# Shaping a nanobody against a VOC family protein

The target is a VOC family protein from unclassified Methanomassiliicoccales, and the sequence used here may represent just one of its domains.

Target sequence: MDKVRAFDIPVDDMERAKNFYRSVFGWKIIPVPGSGGDFHAANTAPVDENGEVMIPGAINGGFYKRGTHGLEGTFLEIEVESVDECLKRVVSEGGEIIRPKNPILDIAFFSVVRDSEGNVLGLWENIEG

The site combines a largely hydrophobic strand surface, including Phe39, Phe75, Phe110 and Trp124, with the acidic Asp8 and Glu77. Around it lie target loops spanning Val32 to Ser35, Val47 to Gly51, and Leu105 to Asp106.

Starting nanobody: EVQLVESGGGLVQAGGSLRLSCAASGFTLSDFPTYWYRQAPGKEREWVAAISSSGSTKYADSVKGRFTISRDNSKNTVYLQMNSLKPEDTAVYYCNVRVVPSYLAPYDYWGQGTQVTVSS

Modelled complex:
Amino acid sequence: MDKVRAFDIPVDDMERAKNFYRSVFGWKIIPVPGSGGDFHAANTAPVDENGEVMIPGAINGGFYKRGTHGLEGTFLEIEVESVDECLKRVVSEGGEIIRPKNPILDIAFFSVVRDSEGNVLGLWENIEG
Amino acid sequence: EVQLVESGGGLVQAGGSLRLSCAASGFTLSDFPTYWYRQAPGKEREWVAAISSSGSTKYADSVKGRFTISRDNSKNTVYLQMNSLKPEDTAVYYCNVRVVPSYLAPYDYWGQGTQVTVSS
């Protein structure tokens, strides 16, 4: 069973969004260094020394500037065993590939798809370290 | 601007000790996990130690019991205390911070490295 590992929330005004989520939900929101303020980490739970979420069932995510890579909405990142195999099933079941498999540093492969309902999803495969 | 600067390397005899420092500027180290890596000549870079934002630590088996990673938040600096050094610890040591909240922001910060040489 493939799990949701992260969320991505688009924002138009980063300071307004930070104030909202901090005030309403108490999230820890941290600017991503080097992003020029365009990305913030959104932590709903602490992470361990491996960068993994420490509370079972909790997920962390980020805020992104709306329109980045043509992305406009909130989307989920789903952890899969194999992006290549998952992409075959996505296409077979009426989805489409938006961004093909690409590496993320030396830690993962990633792809962006649209499901049968038109929703954008990210697929994340951990690289065995 | 984001910067990581290692220091404290040098030449030391086997059985000796060194303390490496990694000073950060442009961001708060305690917001993210910090890692030490090392690379010996002709070898692949290998992970050595990690410290989480909450301060929990983890070590590679080859250094467990001899090396200690720590952080001083007031100085925005992570340390690697290396005791009982062996010639096989000879390498360039790098500190690293990876900030990957999502696929859209995969940032990876490395220092320039500091040389540690352990003579037999």
């Amino acid at each position: 069973m493939d799990k949701v590992r992260a969320f991505d929330i688009p924002v138009d005004d980063m300071e307004r969004a930070k104030n909202f989520y901090r005030s309403v939900f108490g999230w820890k929101i941290i600017p991503v260094p080097g992003s020029g303020g365009d990305f913030h980490a959104a932590n709903t739970a602490p992470v361990d020394e491996n960068g993994e979420v420490m509370i079972p069932g909790a997920i962390n995510g980020g805020f992104y500037k709306r329109g980045t890579h043509g992305l406009e909405g909130t989307f989920l990142e789903i952890e899969v065993e194999s992006v290549d195999e998952c992409l075959k099933r996505v296409v077979s079941e009426g989805g489409e590939i938006i961004r093909p498999k690409n590496p993320i540093l030396d830690i993962a492969f990633f792809s962006v798809v649209r499901d049968s309902e038109g929703n954008v999803l990210g697929l994340w495969e951990n690289i065995e370290g | 601007e984001v910067q990581l600067v290692e220091s404290g390397g040098g030449l030391v005899q086997a059985g000796g000790s060194l303390r490496l420092s990694c000073a950060a500027s442009g961001f708060t180290l305690s917001d993210f996990p910090t890692y030490w890596y090392r690379q010996a000549p002709g070898k692949e870079r290998e992970w050595v130690a990690a410290i989480s934002s909450s301060g929990s630590t983890k070590y590679a088996d080859s250094v467990k019991g001899r090396f200690t990673i720590s952080r001083d938040n007031s100085k925005n600096t992570v340390y690697l205390q290396m005791n009982s050094l062996k010639p096989e610890d000879t390498a360039v040591y790098y500190c690293n911070v990876r900030v990957v909240p999502s696929y859209l922001a995969p940032y990876d910060y490395w220092g320039q490295g500091t040389q540690v040489t352990v003579s037999s």

Residues are numbered sequentially along each chain, not by an antibody scheme. Every structure and outcome is computed, so statements about binding describe predicted interface quality, untested by experiment. Each step mutates the current lead, initially the starting nanobody, and is compared with it.

## 1. Ser52 to Asn and Tyr107 to Asn

This double mutant is a far poorer predicted binder. In the lead, Ser52 of CDR2 rests against target Asp48 and Glu49, while Tyr107 of CDR3 covers target Val32, Gly34 and Ser35. Losing that broad aromatic surface may be costly, but the variant cannot be placed reliably, and neither mutation can be singled out.

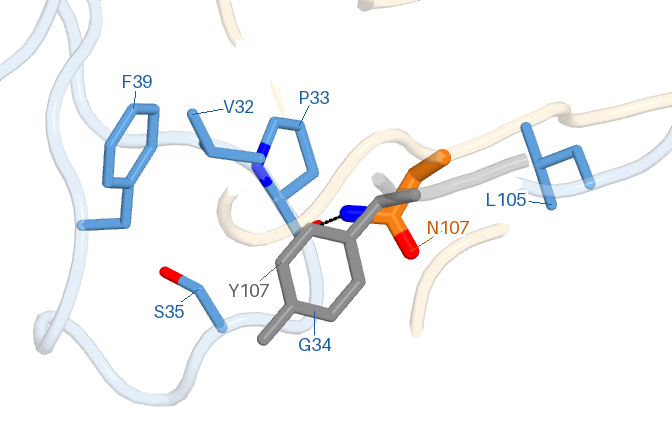
Binder Tyr107 to Asn near target Val32, Gly34 and Ser35, with the old side chain gray, the new one orange and target residues blue. Throughout, dashed lines are the polar contacts of just the one model drawn; the discussion ignores those that don't recur across predictions.

## 2. Phe32 to Lys and Arg98 to Glu

These mutations are predicted to diminish binding sharply. Phe32 of CDR1 lies against target Ile30 and Pro33, and Arg98 of CDR3 forms a salt bridge with target Asp106 and contacts Ile107. The variant's placement is uncertain, but a charge on a hydrophobic patch and an acid facing another acid are both plausible liabilities.

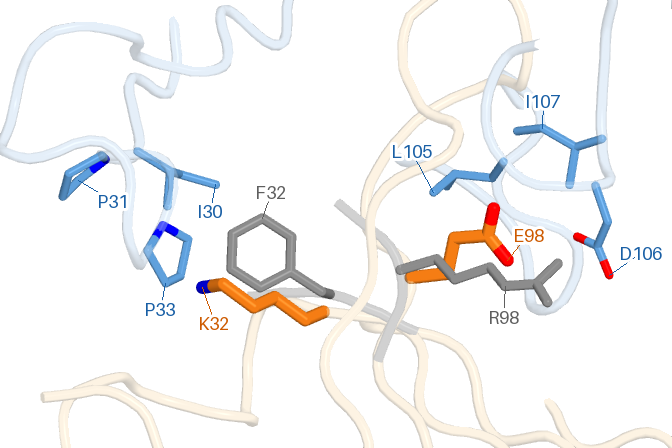
Binder Phe32 to Lys and Arg98 to Glu, overlaid on the earlier design's pose, near target Ile30, Pro33, Asp106 and Ile107.

## 3. Tyr103 to Ala and Pro106 to Ala

Trimming these CDR3 residues is predicted to boost binding, and the variant becomes the current lead. Ala103 gives up the tyrosine's hydrogen bonds to target His69 and Arg99 but retains the backbone bond to Glu77. It still meets target Ile104 and Phe110, and trades Val112 for Trp124. Ala106 keeps target Leu105 but loses Ile104.

Elsewhere, binder Leu104 gains target Asp8, binder Asp31 loses its salt bridge with target Lys28, and binder Asp108 approaches the like-charged target Asp106. Smaller residues may let the loop seat better, outweighing these costs, though their separate contributions are unknown.

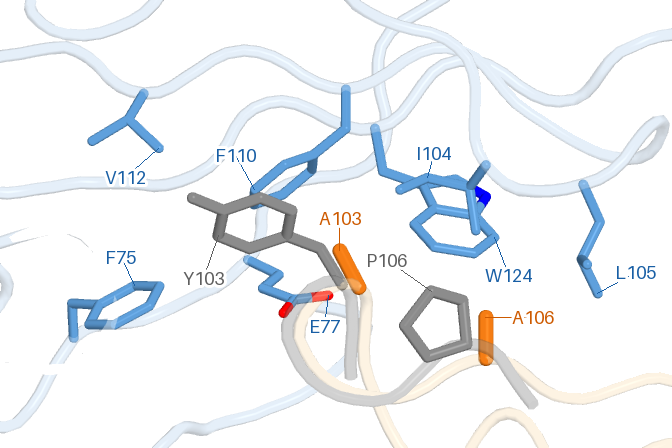
Binder Tyr103 to Ala and Pro106 to Ala among target Glu77, Ile104, Leu105, Phe110 and Trp124.

## 4. Tyr35 to Arg

The arginine variant ranks higher and takes over as the current lead. Both side chains at this CDR1 position only graze the target loop around Glu49. That glutamate, however, gains a salt bridge with binder Lys58 and a contact with binder Pro33, while losing its hydrogen bond to binder Ser56. The benefit may come from this rearrangement and from added positive charge near an acidic loop.

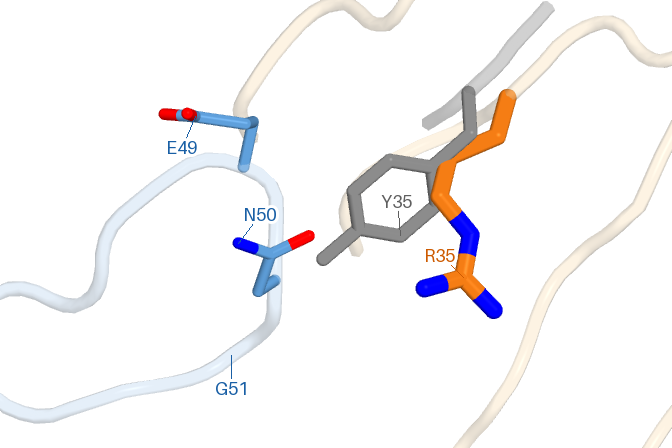
Binder Tyr35 to Arg beside target Glu49, Asn50 and Gly51.

## 5. Pro101 to Leu

This CDR3 mutation is computed to be strongly unfavorable. The proline nestles against target Val32, Phe39 and Ala41, whereas leucine keeps only Ala41 of these and reaches Gly62. Although binder Ala105 picks up target Val32, the compact ring probably provides a fit and a backbone constraint that leucine cannot.

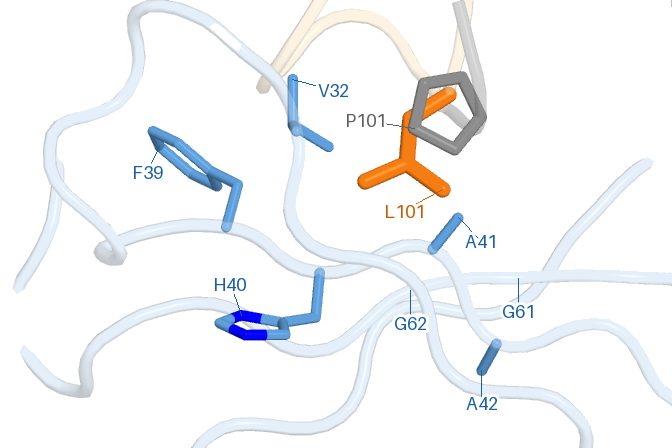
Binder Pro101 to Leu among target Val32, Phe39, Ala41 and Gly62.

## 6. Thr57 to Lys and Val99 to Ile

The pair is superior by the score, and both mutations join the current lead. CDR2 position 57 has no lasting target contact before or after, and Ile99 in CDR3 meets target Val32 and Pro33 just as valine does. Fuller hydrophobic packing or added positive charge could help, but the contacts do not explain the gain.

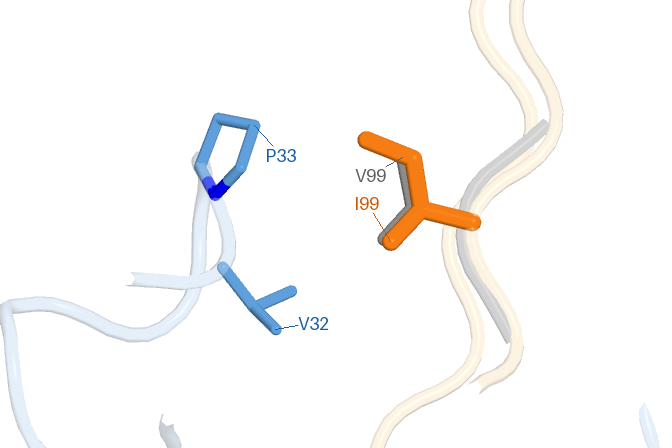
Binder Val99 to Ile beside target Val32 and Pro33.

## 7. Ser56 to Tyr

Predicted binding is essentially unchanged, so the lead stands. Serine and tyrosine alike only brush target Glu49, suggesting that this CDR2 position has room for a ring but little use for one.

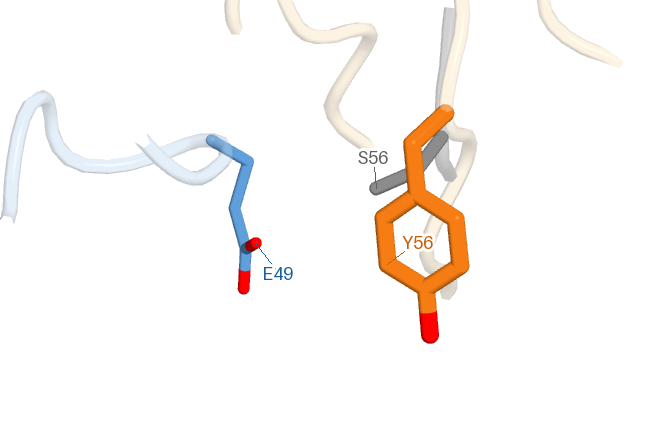
Binder Ser56 to Tyr near target Glu49.

## 8. Pro101 to Gly and Leu104 to Tyr

This CDR3 variant ranks far lower. Gly101 merely skims the target, forfeiting the proline's close packing. Tyr104 retains target Phe39, Leu71 and Phe75, adds Phe110 and a hydrogen bond to His69, but loses Asp8 and Tyr64. Binder Val2 and Ile99 also lose contact with target Pro33 and Val32, respectively. Given step 5, removing the proline could be enough to explain the result, leaving the tyrosine's effect unresolved.

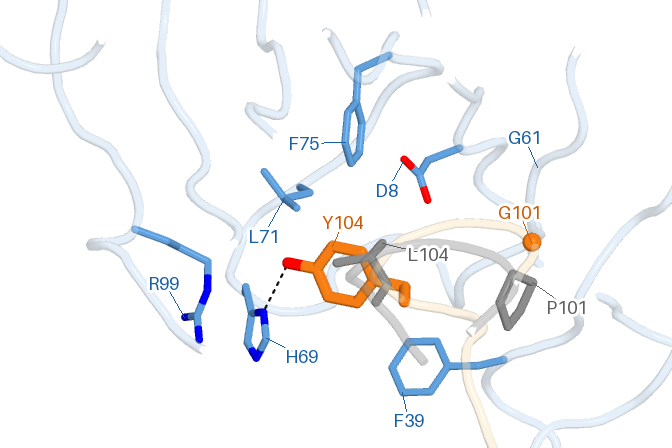
Binder Pro101 to Gly and Leu104 to Tyr among target Asp8, Phe39, His69, Leu71 and Phe75.

## 9. Phe27 to Ala

Shortening this CDR1 side chain is computed to be roughly neutral and is not carried forward. Alanine still reaches target Pro33, so the ring seems dispensable. Binder Pro101 and Tyr109 lose packing against target Val32 and Pro33, respectively, without evident cost.

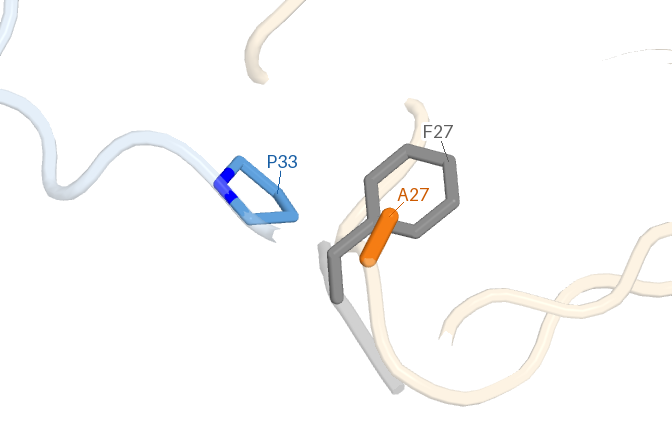
Binder Phe27 to Ala beside target Pro33.

## 10. Ser52 to Lys and Ser102 to Asn

Together, these mutations yield a much poorer predicted binder. Lys52 keeps the serine's contacts with target Asp48 and Glu49 but forms no salt bridge. Asn102 in CDR3 preserves the hydrogen bond to target Asp8 and presses against that residue. Meanwhile, binder Pro101 loses target Phe39, binder Leu104 loses target Asp8, and binder Tyr107 loses a hydrogen bond to the target Gly34 backbone. The bulkier asparagine may displace CDR3, although the lysine could also contribute.

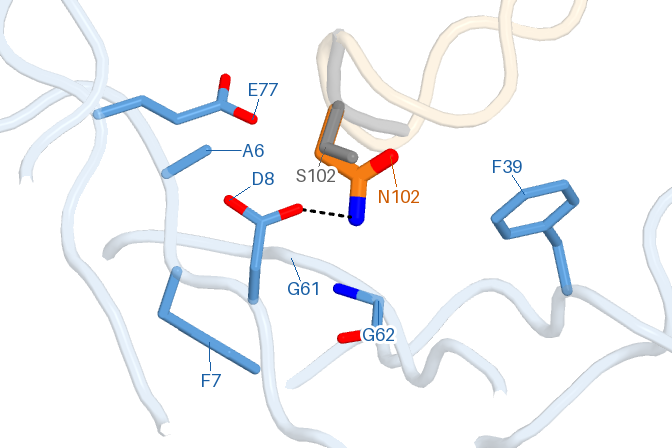
Binder Ser102 to Asn near target Asp8, Phe39 and Glu77.

## 11. Phe32 to Tyr and Tyr109 to Lys

The combination is markedly inferior by the score. Tyr32 maintains contact with target Ile30 and Pro33 and adds a hydrogen bond to the target Pro31 backbone. In CDR3, Lys109 abandons both the tyrosine's packing on target Pro33 and its hydrogen bond to that backbone. Binder Ile99 and Pro101 also slip from target Val32, and Pro101 from target Phe39. The new bond apparently cannot offset a looser CDR3, whichever mutation causes it.

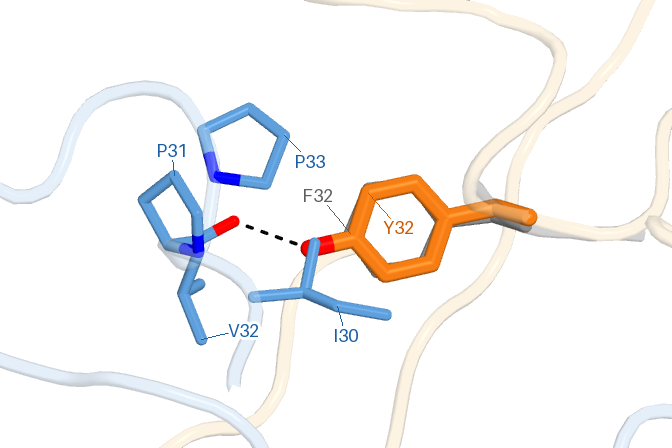
Binder Phe32 to Tyr alongside target Ile30, Pro31, Val32 and Pro33.

## 12. Phe32 to Leu and Ile51 to Phe

A large drop in binding is predicted for this pair. Leu32 holds target Ile30 but no longer reaches Pro33, while CDR2 position 51 remains marginal to target Glu49. Binder Ser53 gains hydrogen bonds to target Val47, yet binder Asp31 loses target Ile30, and binder Ile99 and Pro101 lose target Val32. Every variant lacking Phe32 so far ranks much lower, which suggests a supporting role, although each carries a second mutation.

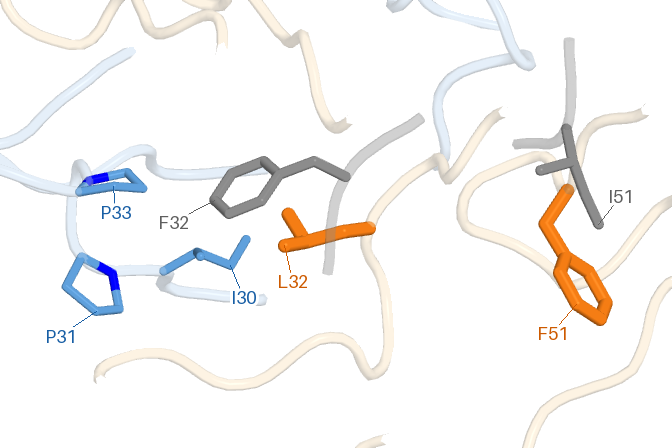
Binder Phe32 to Leu and Ile51 to Phe, with target Ile30, Pro31 and Pro33.

## 13. Ile51 to Thr and Ser52 to Asp

This CDR2 variant ranks about level with the lead, which is retained. Thr51 loses a faint contact with target Glu49, and Asp52 touches target Asp48 but no longer Glu49. Tolerance of an acid beside this acidic loop suggests that serine is not essential here, and that the partner mutations may account for steps 1 and 10.

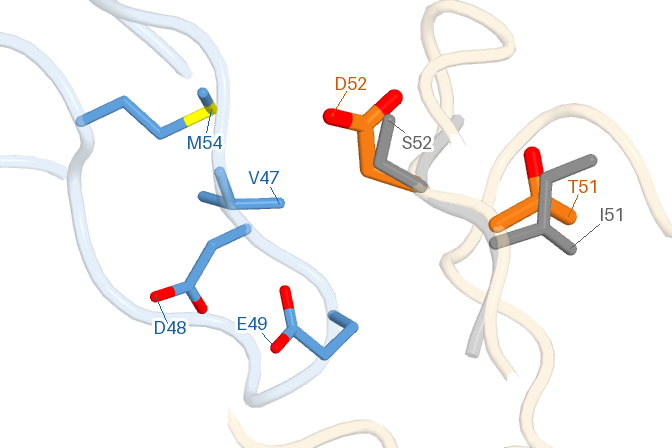
Binder Ile51 to Thr and Ser52 to Asp near target Asp48 and Glu49.

## 14. Ser53 to Ala

The score hardly moves, and the serine stays. This CDR2 residue has only a glancing contact with target Val47, so its loss with alanine probably removes little.

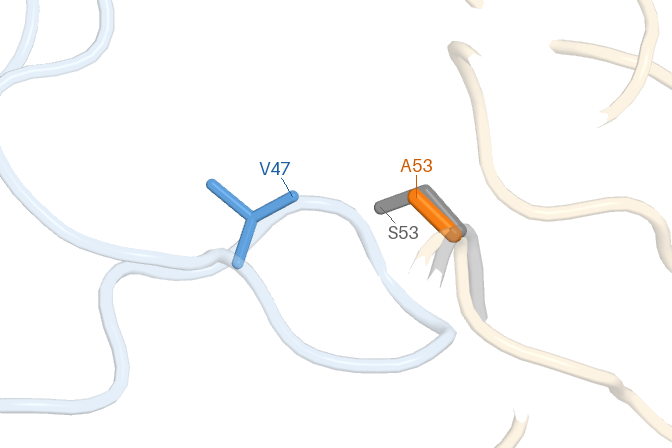
Binder Ser53 to Ala near target Val47.

## 15. Arg98 to Lys

The lysine variant is a comparable predicted binder and does not displace the lead. It loses the salt bridge to target Asp106 but keeps Ile107 and adds Leu105, while binder Arg35 gains a hydrogen bond to the target Glu49 backbone. The salt bridge thus appears replaceable, at least when positive charge and aliphatic packing remain.

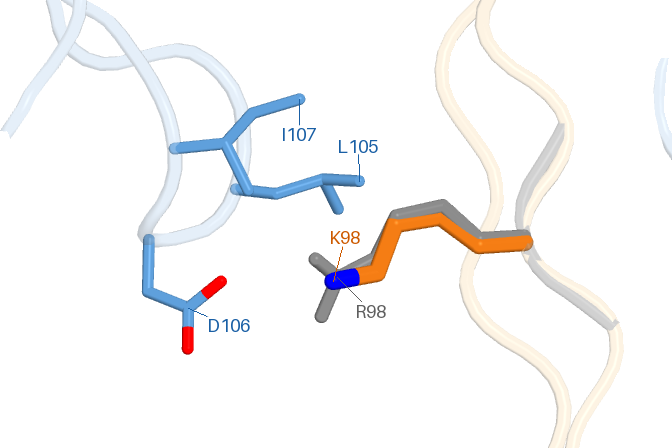
Binder Arg98 to Lys beside target Leu105, Asp106 and Ile107.

## The resulting design

The best design overall comes from step 6 and carries Tyr35 to Arg, Thr57 to Lys, Val99 to Ile, Tyr103 to Ala and Pro106 to Ala. It ranks far higher than the starting nanobody, and its interface is predicted with confidence.

Final nanobody: EVQLVESGGGLVQAGGSLRLSCAASGFTLSDFPTRWYRQAPGKEREWVAAISSSGSKKYADSVKGRFTISRDNSKNTVYLQMNSLKPEDTAVYYCNVRIVPSALAAYDYWGQGTQVTVSS

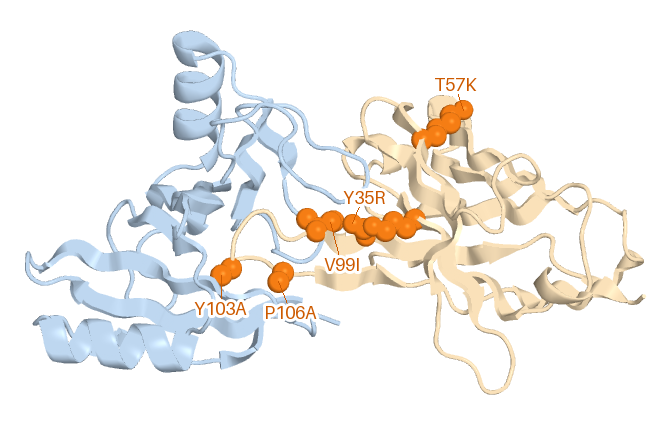
The final complex, with the target pale blue, the binder pale orange and side chains differing from the start shown as orange spheres.

## What the target wants from a binder

The predictions favor an interface carried by a compact, largely hydrophobic CDR3. Binder Pro101 has the clearest support, fitting against target Val32, Phe39 and Ala41. Evidence from paired mutations favors a small hydrogen-bonding residue at binder 102 for target Asp8, alanines at binder 103 and 106, and leucine at binder 104 against target Phe39, Leu71 and Phe75.

The target segment from Ile30 to Ser35 appears to suit aliphatic packing from binder Ile99 and aromatic cover from binder Phe32, Tyr107 and Tyr109. Positive charge is favored at binder 35, near the acidic Glu49 loop of the target, and either arginine or lysine serves at binder 98. Binder positions 27, 53 and 56 tolerate the changes tried, without gain.

The predictions argue against replacing binder Pro101 and, less directly, against enlarging Ser102, altering those aromatic residues or placing an acid opposite target Asp106. An added hydrogen bond seems a poor exchange for a well-seated CDR3.